# Fitting an antibody Fv to a HicA toxin

A surface that mixes charged and greasy side chains poses a double problem: a binder must cover the hydrocarbon without stranding polar groups away from water. The site on this bacterial HicA-family addiction module toxin was such a surface, with arginines and a glutamate among valines, prolines and a phenylalanine.

Target sequence: MPKIVAISASKLRKIFEKAGFKCARIEGDHYVYTKPGITRPVVIPNWAEVPVFIIKNNLRTANISREEYFEILKEI

Starting Fv: VH: QVQLQQSGPRLVRPSQTLSLTCAISGDSITKAIYYWNWIRQSPSRGLEWLGYTHYAGRWTNDYAVSVKSRITVNPDTSRNQFTLQLNSVTPEDTALYYCAREFYPYYFDYWGQGTLVTVSS VL: QSALTQPASVSGSPGQSITISCTGTSSDGVDMDFVSWYQQHPDKAPKVLLYYVNQRASGVSSRFSGSKSGNTASLTISGLQAEDQADYHCSSSITPNHLVFGGGTKLTVL

The predicted pose of the binder on its target:
Amino acid sequence: MPKIVAISASKLRKIFEKAGFKCARIEGDHYVYTKPGITRPVVIPNWAEVPVFIIKNNLRTANISREEYFEILKEI
Amino acid sequence: QVQLQQSGPRLVRPSQTLSLTCAISGDSITKAIYYWNWIRQSPSRGLEWLGYTHYAGRWTNDYAVSVKSRITVNPDTSRNQFTLQLNSVTPEDTALYYCAREFYPYYFDYWGQGTLVTVSS
Amino acid sequence: QSALTQPASVSGSPGQSITISCTGTSSDGVDMDFVSWYQQHPDKAPKVLLYYVNQRASGVSSRFSGSKSGNTASLTISGLQAEDQADYHCSSSITPNHLVFGGGTKLTVL
């Protein structure tokens, strides 16, 4: 399985949209994504490169597996 | 300059409710990137995370299992503050209580000054 | 008992490097990728030093560094100074929404 690497905020937003999350609001330079049944929102900084630790935390918060992440990533 | 200023009584009798307030200056309690937490510290248990309140279009809360049946963390947007209520206290709830801002995810970058609460008759 | 284990005390002389460990129990669901470290002087609130294992918080000296191997995270303090004498706490996520602290380590500067 490939390594999770930094990607753009726009790409990461598409991944969460494909995973059933919706943008609940935009707050300064951050996007807030929510999904029914997920307690904590996913927060995505609007950066050209979102660091790996933010991506990993977002996946953990969203209950998205590494396998699911890479499957979605292939589609975009 | 973000500051967290705590207030509340320092002596509480067993079976009563412990109530503490954390006032926020230099920041807004409704910023979704921050979680507003209570943490306590005692010689026997060290630092112990208790719970948070968080706003992202609506308020959500989560609490440590050890206190979940007795704890409430309430935001007050108009005063830019949040409160801890811990019901039915015993002497084991004697501790130094801190409020803290959690930067998403999982680290506390600003802490209140601490309030030592003694639970005793 | 905490799901994060730290030594109770560590000591070192000025100018030395010391390391404080924080070991998670994988069966408890602790995610060691999210380890943070806090310095606490007597009668003061904790102050964050590191987060996500090795990221220094703003204004923290480069003498403080972090690493992880397996289920053990480490805080290293190089060029030890008298002002480093304090309690040190690690923390991490035990579930996505819950946090746990280690028992703390008292650092004595000899």
């Amino acid at each position: 399985m490939p390594k999770i690497v930094a990607i753009s905020a726009s790409k990461l937003r598409k991944i969460f949209e494909k995973a059933g999350f919706k943008c609940a609001r935009i707050e300064g330079d951050h996007y807030v994504y929510t999904k029914p049944g997920i307690t904590r929102p996913v927060v995505i900084p609007n950066w050209a490169e979102v660091p790996v630790f933010i991506i990993k935390n977002n996946l953990r918060t969203a209950n998205i597996s590494r396998e699911e992440y890479f499957e979605i990533l292939k589609e975009i | 300059q973000v500051q967290l200023q705590q207030s509340g009584p320092r002596l509480v009798r067993p079976s009563q409710t412990l109530s503490l307030t954390c006032a926020i200056s230099g920041d807004s309690i409704t910023k979704a990137i921050y979680y507003w937490n209570w943490i306590r510290q005692s010689p026997s248990r060290g630092l112990e995370w208790l719970g948070y309140t968080h706003y992202a279009g609506r308020w959500t809360n989560d609490y440590a299992v050890s206190v979940k049946s007795r704890i409430t963390v309430n935001p007050d947007t108009s005063r830019n503050q949040f409160t801890l209520q811990l019901n039915s206290v015993t002497p084991e709830d004697t501790a130094l209580y801190y409020c803290a801002r959690e930067f998403y995810p999982y680290y506390f970058d600003y802490w209140g000054q601490g309030t030592l609460v003694t639970v005793s008759s | 008992q905490s799901a994060l284990t730290q030594p109770a005390s560590v000591s070192g002389s000025p100018g030395q490097s010391i390391t404080i460990s924080c070991t998670g129990t994988s069966s408890d669901g602790v995610d060691m990728d999210f380890v943070s470290w806090y310095q606490q002087h007597p009668d003061k609130a904790p102050k964050v030093l590191l987060y996500y294992v090795n990221q220094r918080a703003s204004g923290v000296s480069s003498r403080f560094s972090g690493s992880k191997s397996g289920n053990t995270a480490s805080l290293t303090i190089s060029g030890l100074q008298a002002e480093d004498q304090a309690d040190y706490h690690c923390s991490s996520s035990i579930t996505p929404n819950h946090l746990v602290f280690g028992g703390g380590t008292k650092l004595t500067v000899l």

All structures and outcomes here were computed predictions, unchecked by experiment. Binder residues carry H: (heavy chain) or L: (light chain), and target residues have no prefix. Numbering is sequential along each chain.

## CDR-H3 and the target's helical face

Round 1 tested H:Pro105Leu, and the prediction, in summary, was a large improvement. The starting design had no reliably placed complex, whereas the leucine settled against Phe53, Ile54 and Asn57. It plausibly supplied hydrophobic reach, although releasing proline's backbone constraint may also have helped. This variant became the current lead.

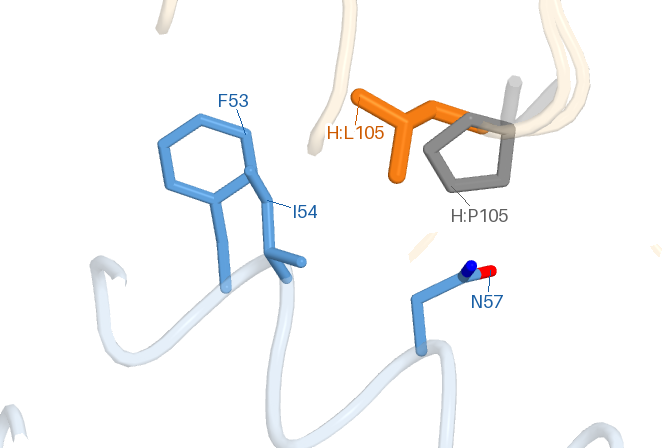
H:Pro105Leu beside Phe53, Ile54 and Asn57, with the old side chain gray, the new one orange and target residues blue. In every panel, a dashed line is a polar contact in that particular model; the text goes by what most predictions agree on, which may be fewer bonds.

Following H:Tyr104Asn in round 2, the modelled complex was far less stable than with the current lead. The tyrosine had rested on Val43. Asparagine kept the backbone hydrogen bond to Asn57 and added a bond to the Pro41 backbone, but lost that packing, and the backbone bond from L:Ser93 to Arg60 also went. A new polar contact apparently could not replace a large ring, so tyrosine stayed.

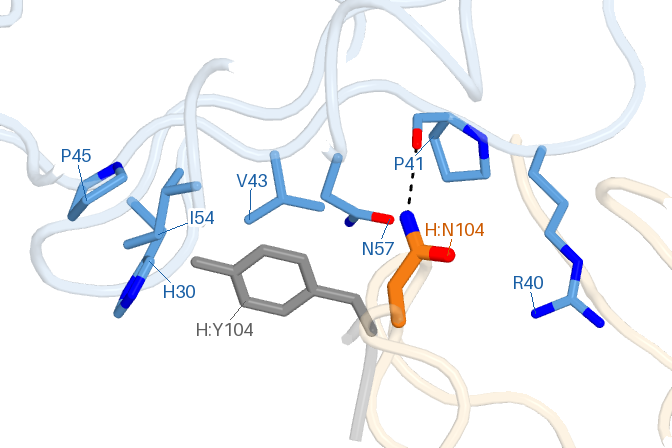
H:Tyr104Asn among target residues including Pro41, Val43 and Asn57.

In round 3, the model said H:Leu105Val greatly weakened the interface. Valine still met Phe53 and Asn57 but no longer reached Ile54. H:Tyr104 picked up Asn58, while other binder residues lost contacts with Val32, Arg60 and Thr61. The shorter, beta-branched side chain seemed to change how the whole Fv sat, and leucine was kept.

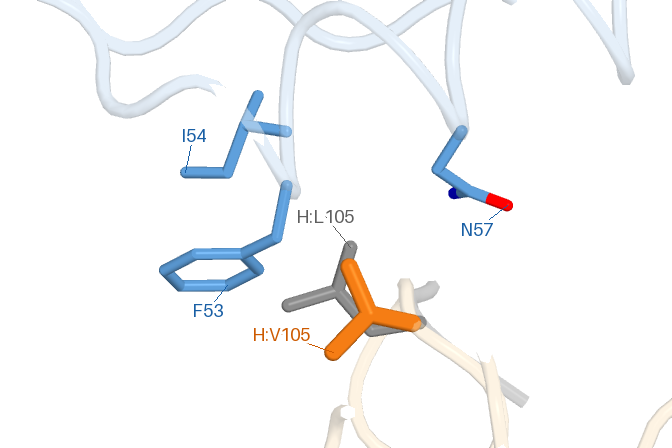
H:Leu105Val beside Phe53, Ile54 and Asn57.

## CDR-H1 near Arg40 and Val32

For H:Tyr35Asp in round 4, the model expected binding to fall sharply. Tyrosine had lain against Arg40, and aspartate formed a salt bridge with it instead. Hydrogen bonds to Arg25 and Thr39 appeared elsewhere, but H:Leu105 left Phe53 and L:Asn97 left Thr39. The charge pair probably did not repay the cost of losing the ring and desolvating a carboxylate. The mutation was dropped.

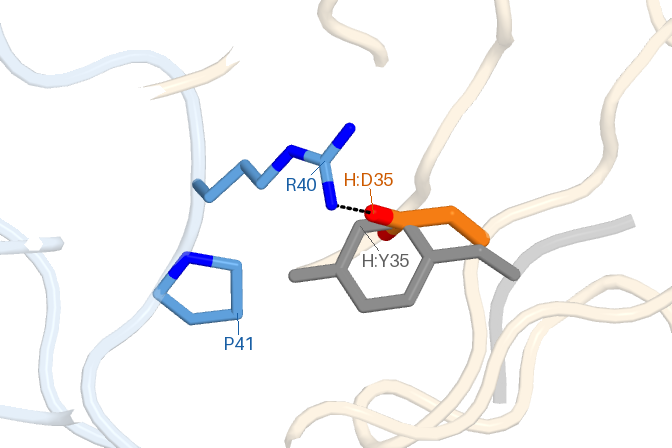
H:Tyr35Asp beside Arg40 and Pro41.

With H:Ala32Lys in round 5, the binder was predicted to grip far worse. Alanine had fitted against Val32 while its backbone bonded to Glu27. The lysine variant had no dependable placement, so its contacts could not be interpreted; a long, charged side chain may simply not have fitted. Alanine stayed.

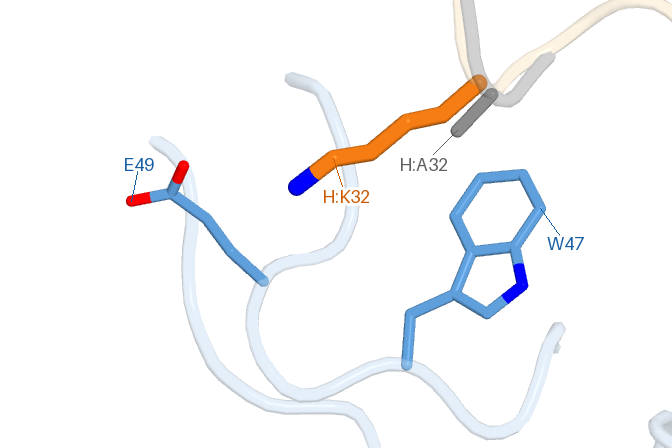
H:Ala32Lys near Trp47 and Glu49, with the old binder laid onto the new pose.

## The CDR3 loops near Arg60 and Thr61

In round 6, the L:Thr95Asn variant was computed to bind about as tightly as the current lead. Both residues only grazed Arg60, which suggested little dependence on this side chain. H:Tyr104 gained contact with His30 without evident benefit, and the mutation was not retained.

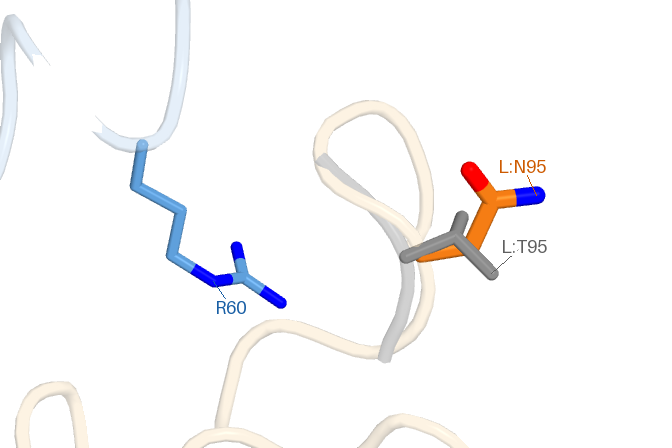
L:Thr95Asn beside Arg60.

The prediction for H:Tyr106Leu in round 7 amounted to a large setback. Tyrosine had both leaned on Arg40 and hydrogen-bonded to Thr61, whereas leucine met Phe53. Other contacts shifted too: H:Tyr52 gained a bond to Arg40, but H:Leu105 lost Phe53 and H:Ala32 lost Val32. The position appeared to suit a ring with a polar tip, and tyrosine was kept.

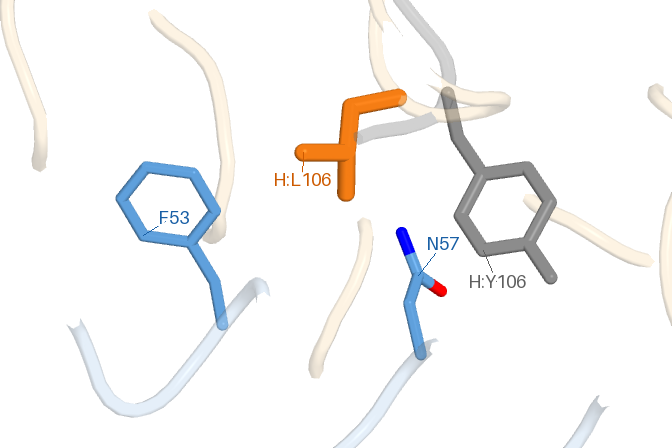
H:Tyr106Leu near Phe53 and Asn57, with the old binder laid onto the new pose.

## CDR-H1 and CDR-H2 along the target's strands and loop

Following H:Gly57Tyr in round 8, the predicted complex was about equally stable. Glycine had scarcely reached Arg25, while tyrosine covered Ala24 and Thr34. The backbones of H:Thr30 and H:Ala56 also bonded to Arg25, and H:Lys31 settled against Glu27. These added contacts did not explain the flat result, and glycine stayed.

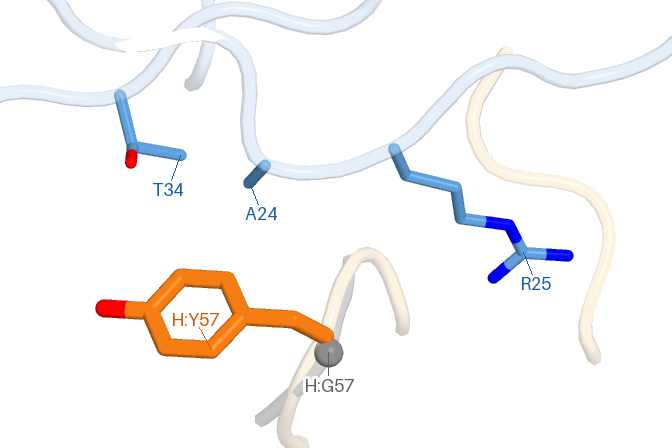
H:Gly57Tyr beside Ala24, Arg25 and Thr34.

In round 9, the model said H:Lys31Arg left the interface about as strong as before. Lysine and arginine each merely brushed Glu27, so a nearby opposite charge did not guarantee a salt bridge. The current lead was unchanged.

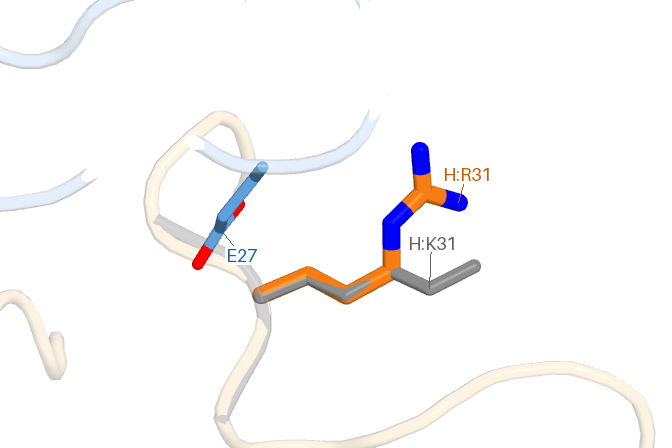
H:Lys31Arg beside Glu27.

For H:Thr60Gln in round 10, binding was expected to hold. Neither residue did more than skim Thr39. The backbone bond from L:Ser93 to Arg60 disappeared, suggesting that its loss alone had not caused the earlier setbacks. Threonine was kept.

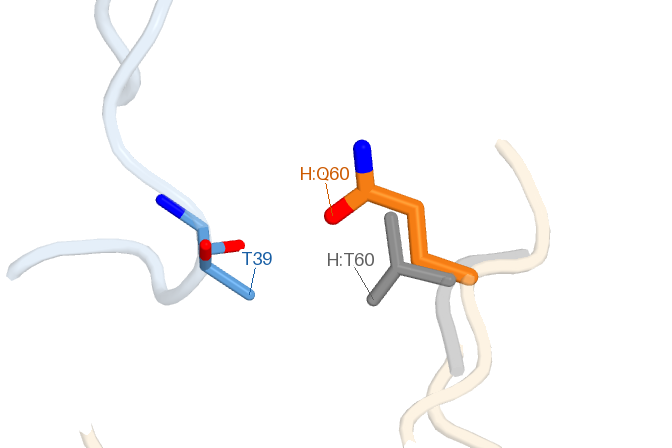
H:Thr60Gln beside Thr39.

With H:Ala56Leu in round 11, the binder was predicted to grip better. Alanine had fallen just short of firm contact with Ala24, Arg25, Val32 and Pro41, and leucine pressed against all but Ala24. In CDR-H1, H:Thr30 and H:Ile33 gained backbone bonds to Arg25 and Glu27 respectively, and H:Lys31 met Glu27; elsewhere, H:Leu105 lost Phe53. The H:Thr30 and H:Lys31 contacts had also appeared in round 8 without benefit, so filling the largely nonpolar gap, perhaps helped by the H:Ile33 bond, seemed the likelier cause. This variant became the current lead.

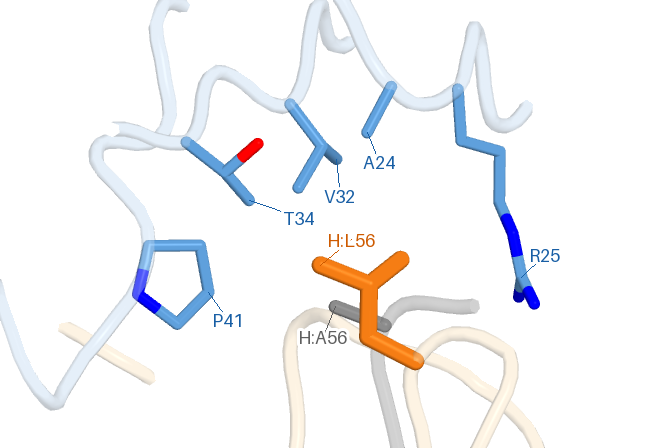
H:Ala56Leu among target residues including Arg25, Val32 and Pro41.

In round 12, the H:Tyr35Phe variant was modelled as binding about as tightly as the current lead. Phenylalanine preserved the packing against Arg40 and added Pro41. Together with the aspartate result, this implied that the ring mattered and the hydroxyl was dispensable. The mutation was not carried forward.

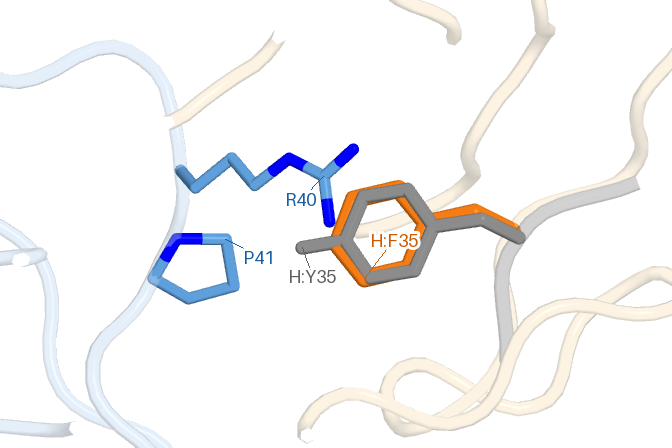
H:Tyr35Phe beside Arg40 and Pro41.

## The light chain and neighbouring CDR-H3

The prediction for L:Thr95Gln in round 13 came to a neutral change. In the current lead, the threonine's backbone bonded to Arg60, whereas glutamine made no lasting target contact. That bond apparently contributed little, and threonine stayed.

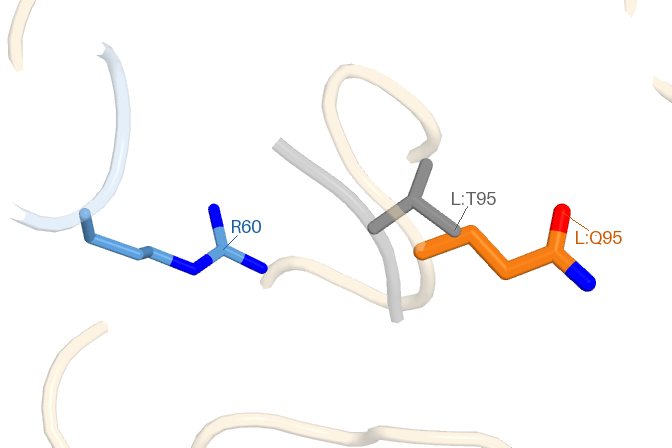
L:Thr95Gln beside Arg60.

Following H:Leu105Phe in round 14, the computed complex was less stable. The ring lay against Arg40, giving up leucine's contacts with Ile54 and Asn57. H:Tyr104 moved from His30 and Val43 to Ile54, and H:Tyr106 exchanged its Arg40 packing for a bond to Arg60. The extra bulk seemed to rearrange the loop, so leucine was retained.

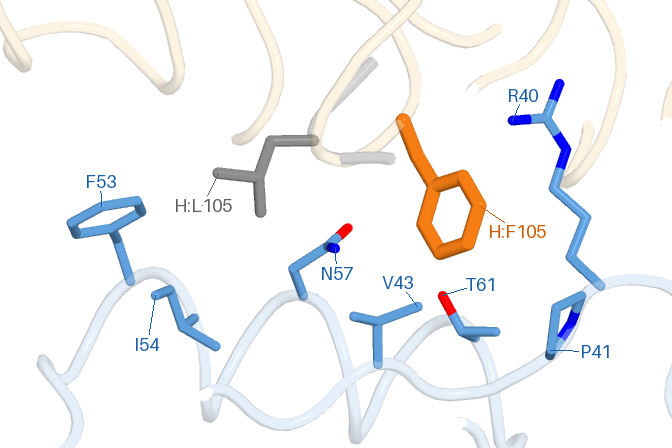
H:Leu105Phe among target residues including Arg40, Val43, Ile54 and Asn57.

In round 15, the model said L:Gly29Asn left the strength of the interface essentially intact. Neither residue at this CDR-L1 position engaged the target consistently, which probably accounted for the indifference. Glycine stayed.

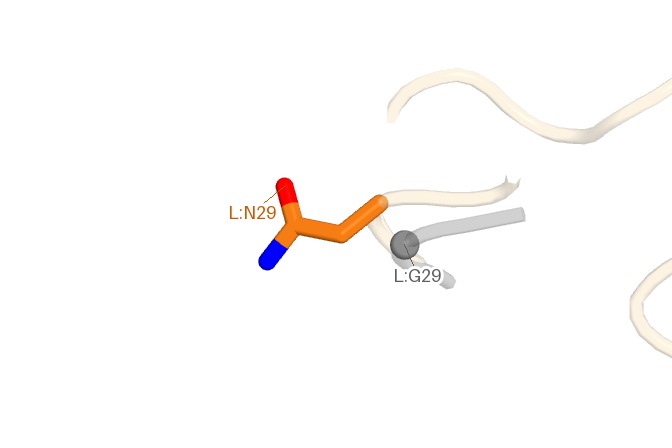
L:Gly29Asn, with no target residue close enough to be drawn.

For L:Asn97Met in round 16, the model expected binding to stay level. Asparagine had nestled against Thr39 and Arg40 and hydrogen-bonded to the latter, while methionine only grazed Arg40. The contacts did not explain why that loss was tolerated. The current lead was kept.

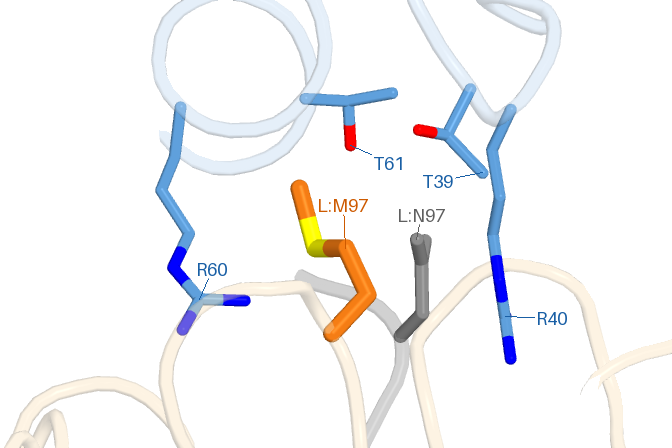
L:Asn97Met with Thr39, Arg40, Arg60 and Thr61.

With L:Tyr51Arg in round 17, the predicted grip was far worse. This framework tyrosine had rested against Phe53, and arginine found no stable partner on the target. H:Tyr52 and L:Asn97 also lost their packing against Arg40, and H:Tyr104 lost His30. Replacing an aromatic contact with a charge probably unsettled the wider interface, and the mutation was dropped.

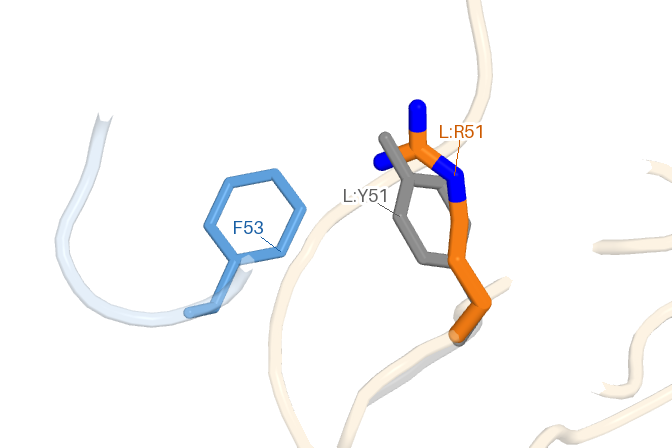
L:Tyr51Arg beside Phe53.

## The interface as a whole

The best design overall was H:Pro105Leu/H:Ala56Leu. It had a confidently modelled interface and was predicted to bind far better than the start.

Final Fv: VH: QVQLQQSGPRLVRPSQTLSLTCAISGDSITKAIYYWNWIRQSPSRGLEWLGYTHYLGRWTNDYAVSVKSRITVNPDTSRNQFTLQLNSVTPEDTALYYCAREFYLYYFDYWGQGTLVTVSS VL: QSALTQPASVSGSPGQSITISCTGTSSDGVDMDFVSWYQQHPDKAPKVLLYYVNQRASGVSSRFSGSKSGNTASLTISGLQAEDQADYHCSSSITPNHLVFGGGTKLTVL

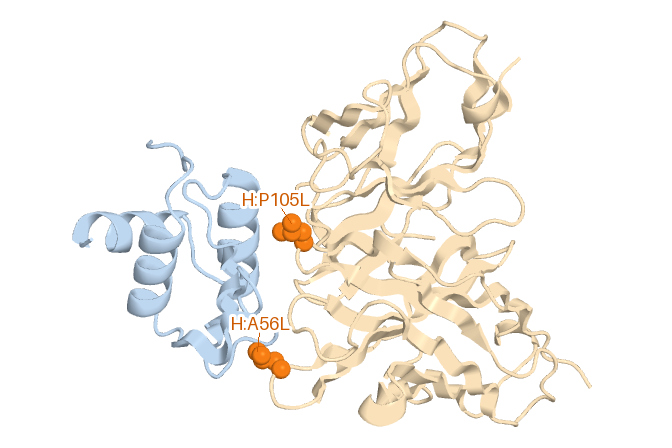
The whole final complex, with the target pale blue, the binder pale orange and the side chains of H:Pro105Leu/H:Ala56Leu as orange spheres.

The predictions favored hydrophobic side chains sized to their sites. Leucine suited H:105, against Ile54 and Asn57, better than proline, valine or phenylalanine. It also outperformed alanine at H:56, against Arg25, Val32 and Pro41, while H:32 favored small alanine over lysine.

Aromatic rings appeared to carry much of the rest: H:Tyr104 on His30 and Val43, H:Tyr106 between Arg40 and Thr61, tyrosine or phenylalanine at H:35 on Arg40, and L:Tyr51 on Phe53. Modelled salt bridges joined H:Glu102 to Arg40 and L:Asp31 to Arg60, although no round tested them. The substitutions tried at H:31, H:57, H:60, L:29, L:95 and L:97 made little difference.

Above all, the predictions favored preserving close packing and avoiding trades of interface rings for charged or smaller side chains, even when the trade offered a new salt bridge or hydrogen bond.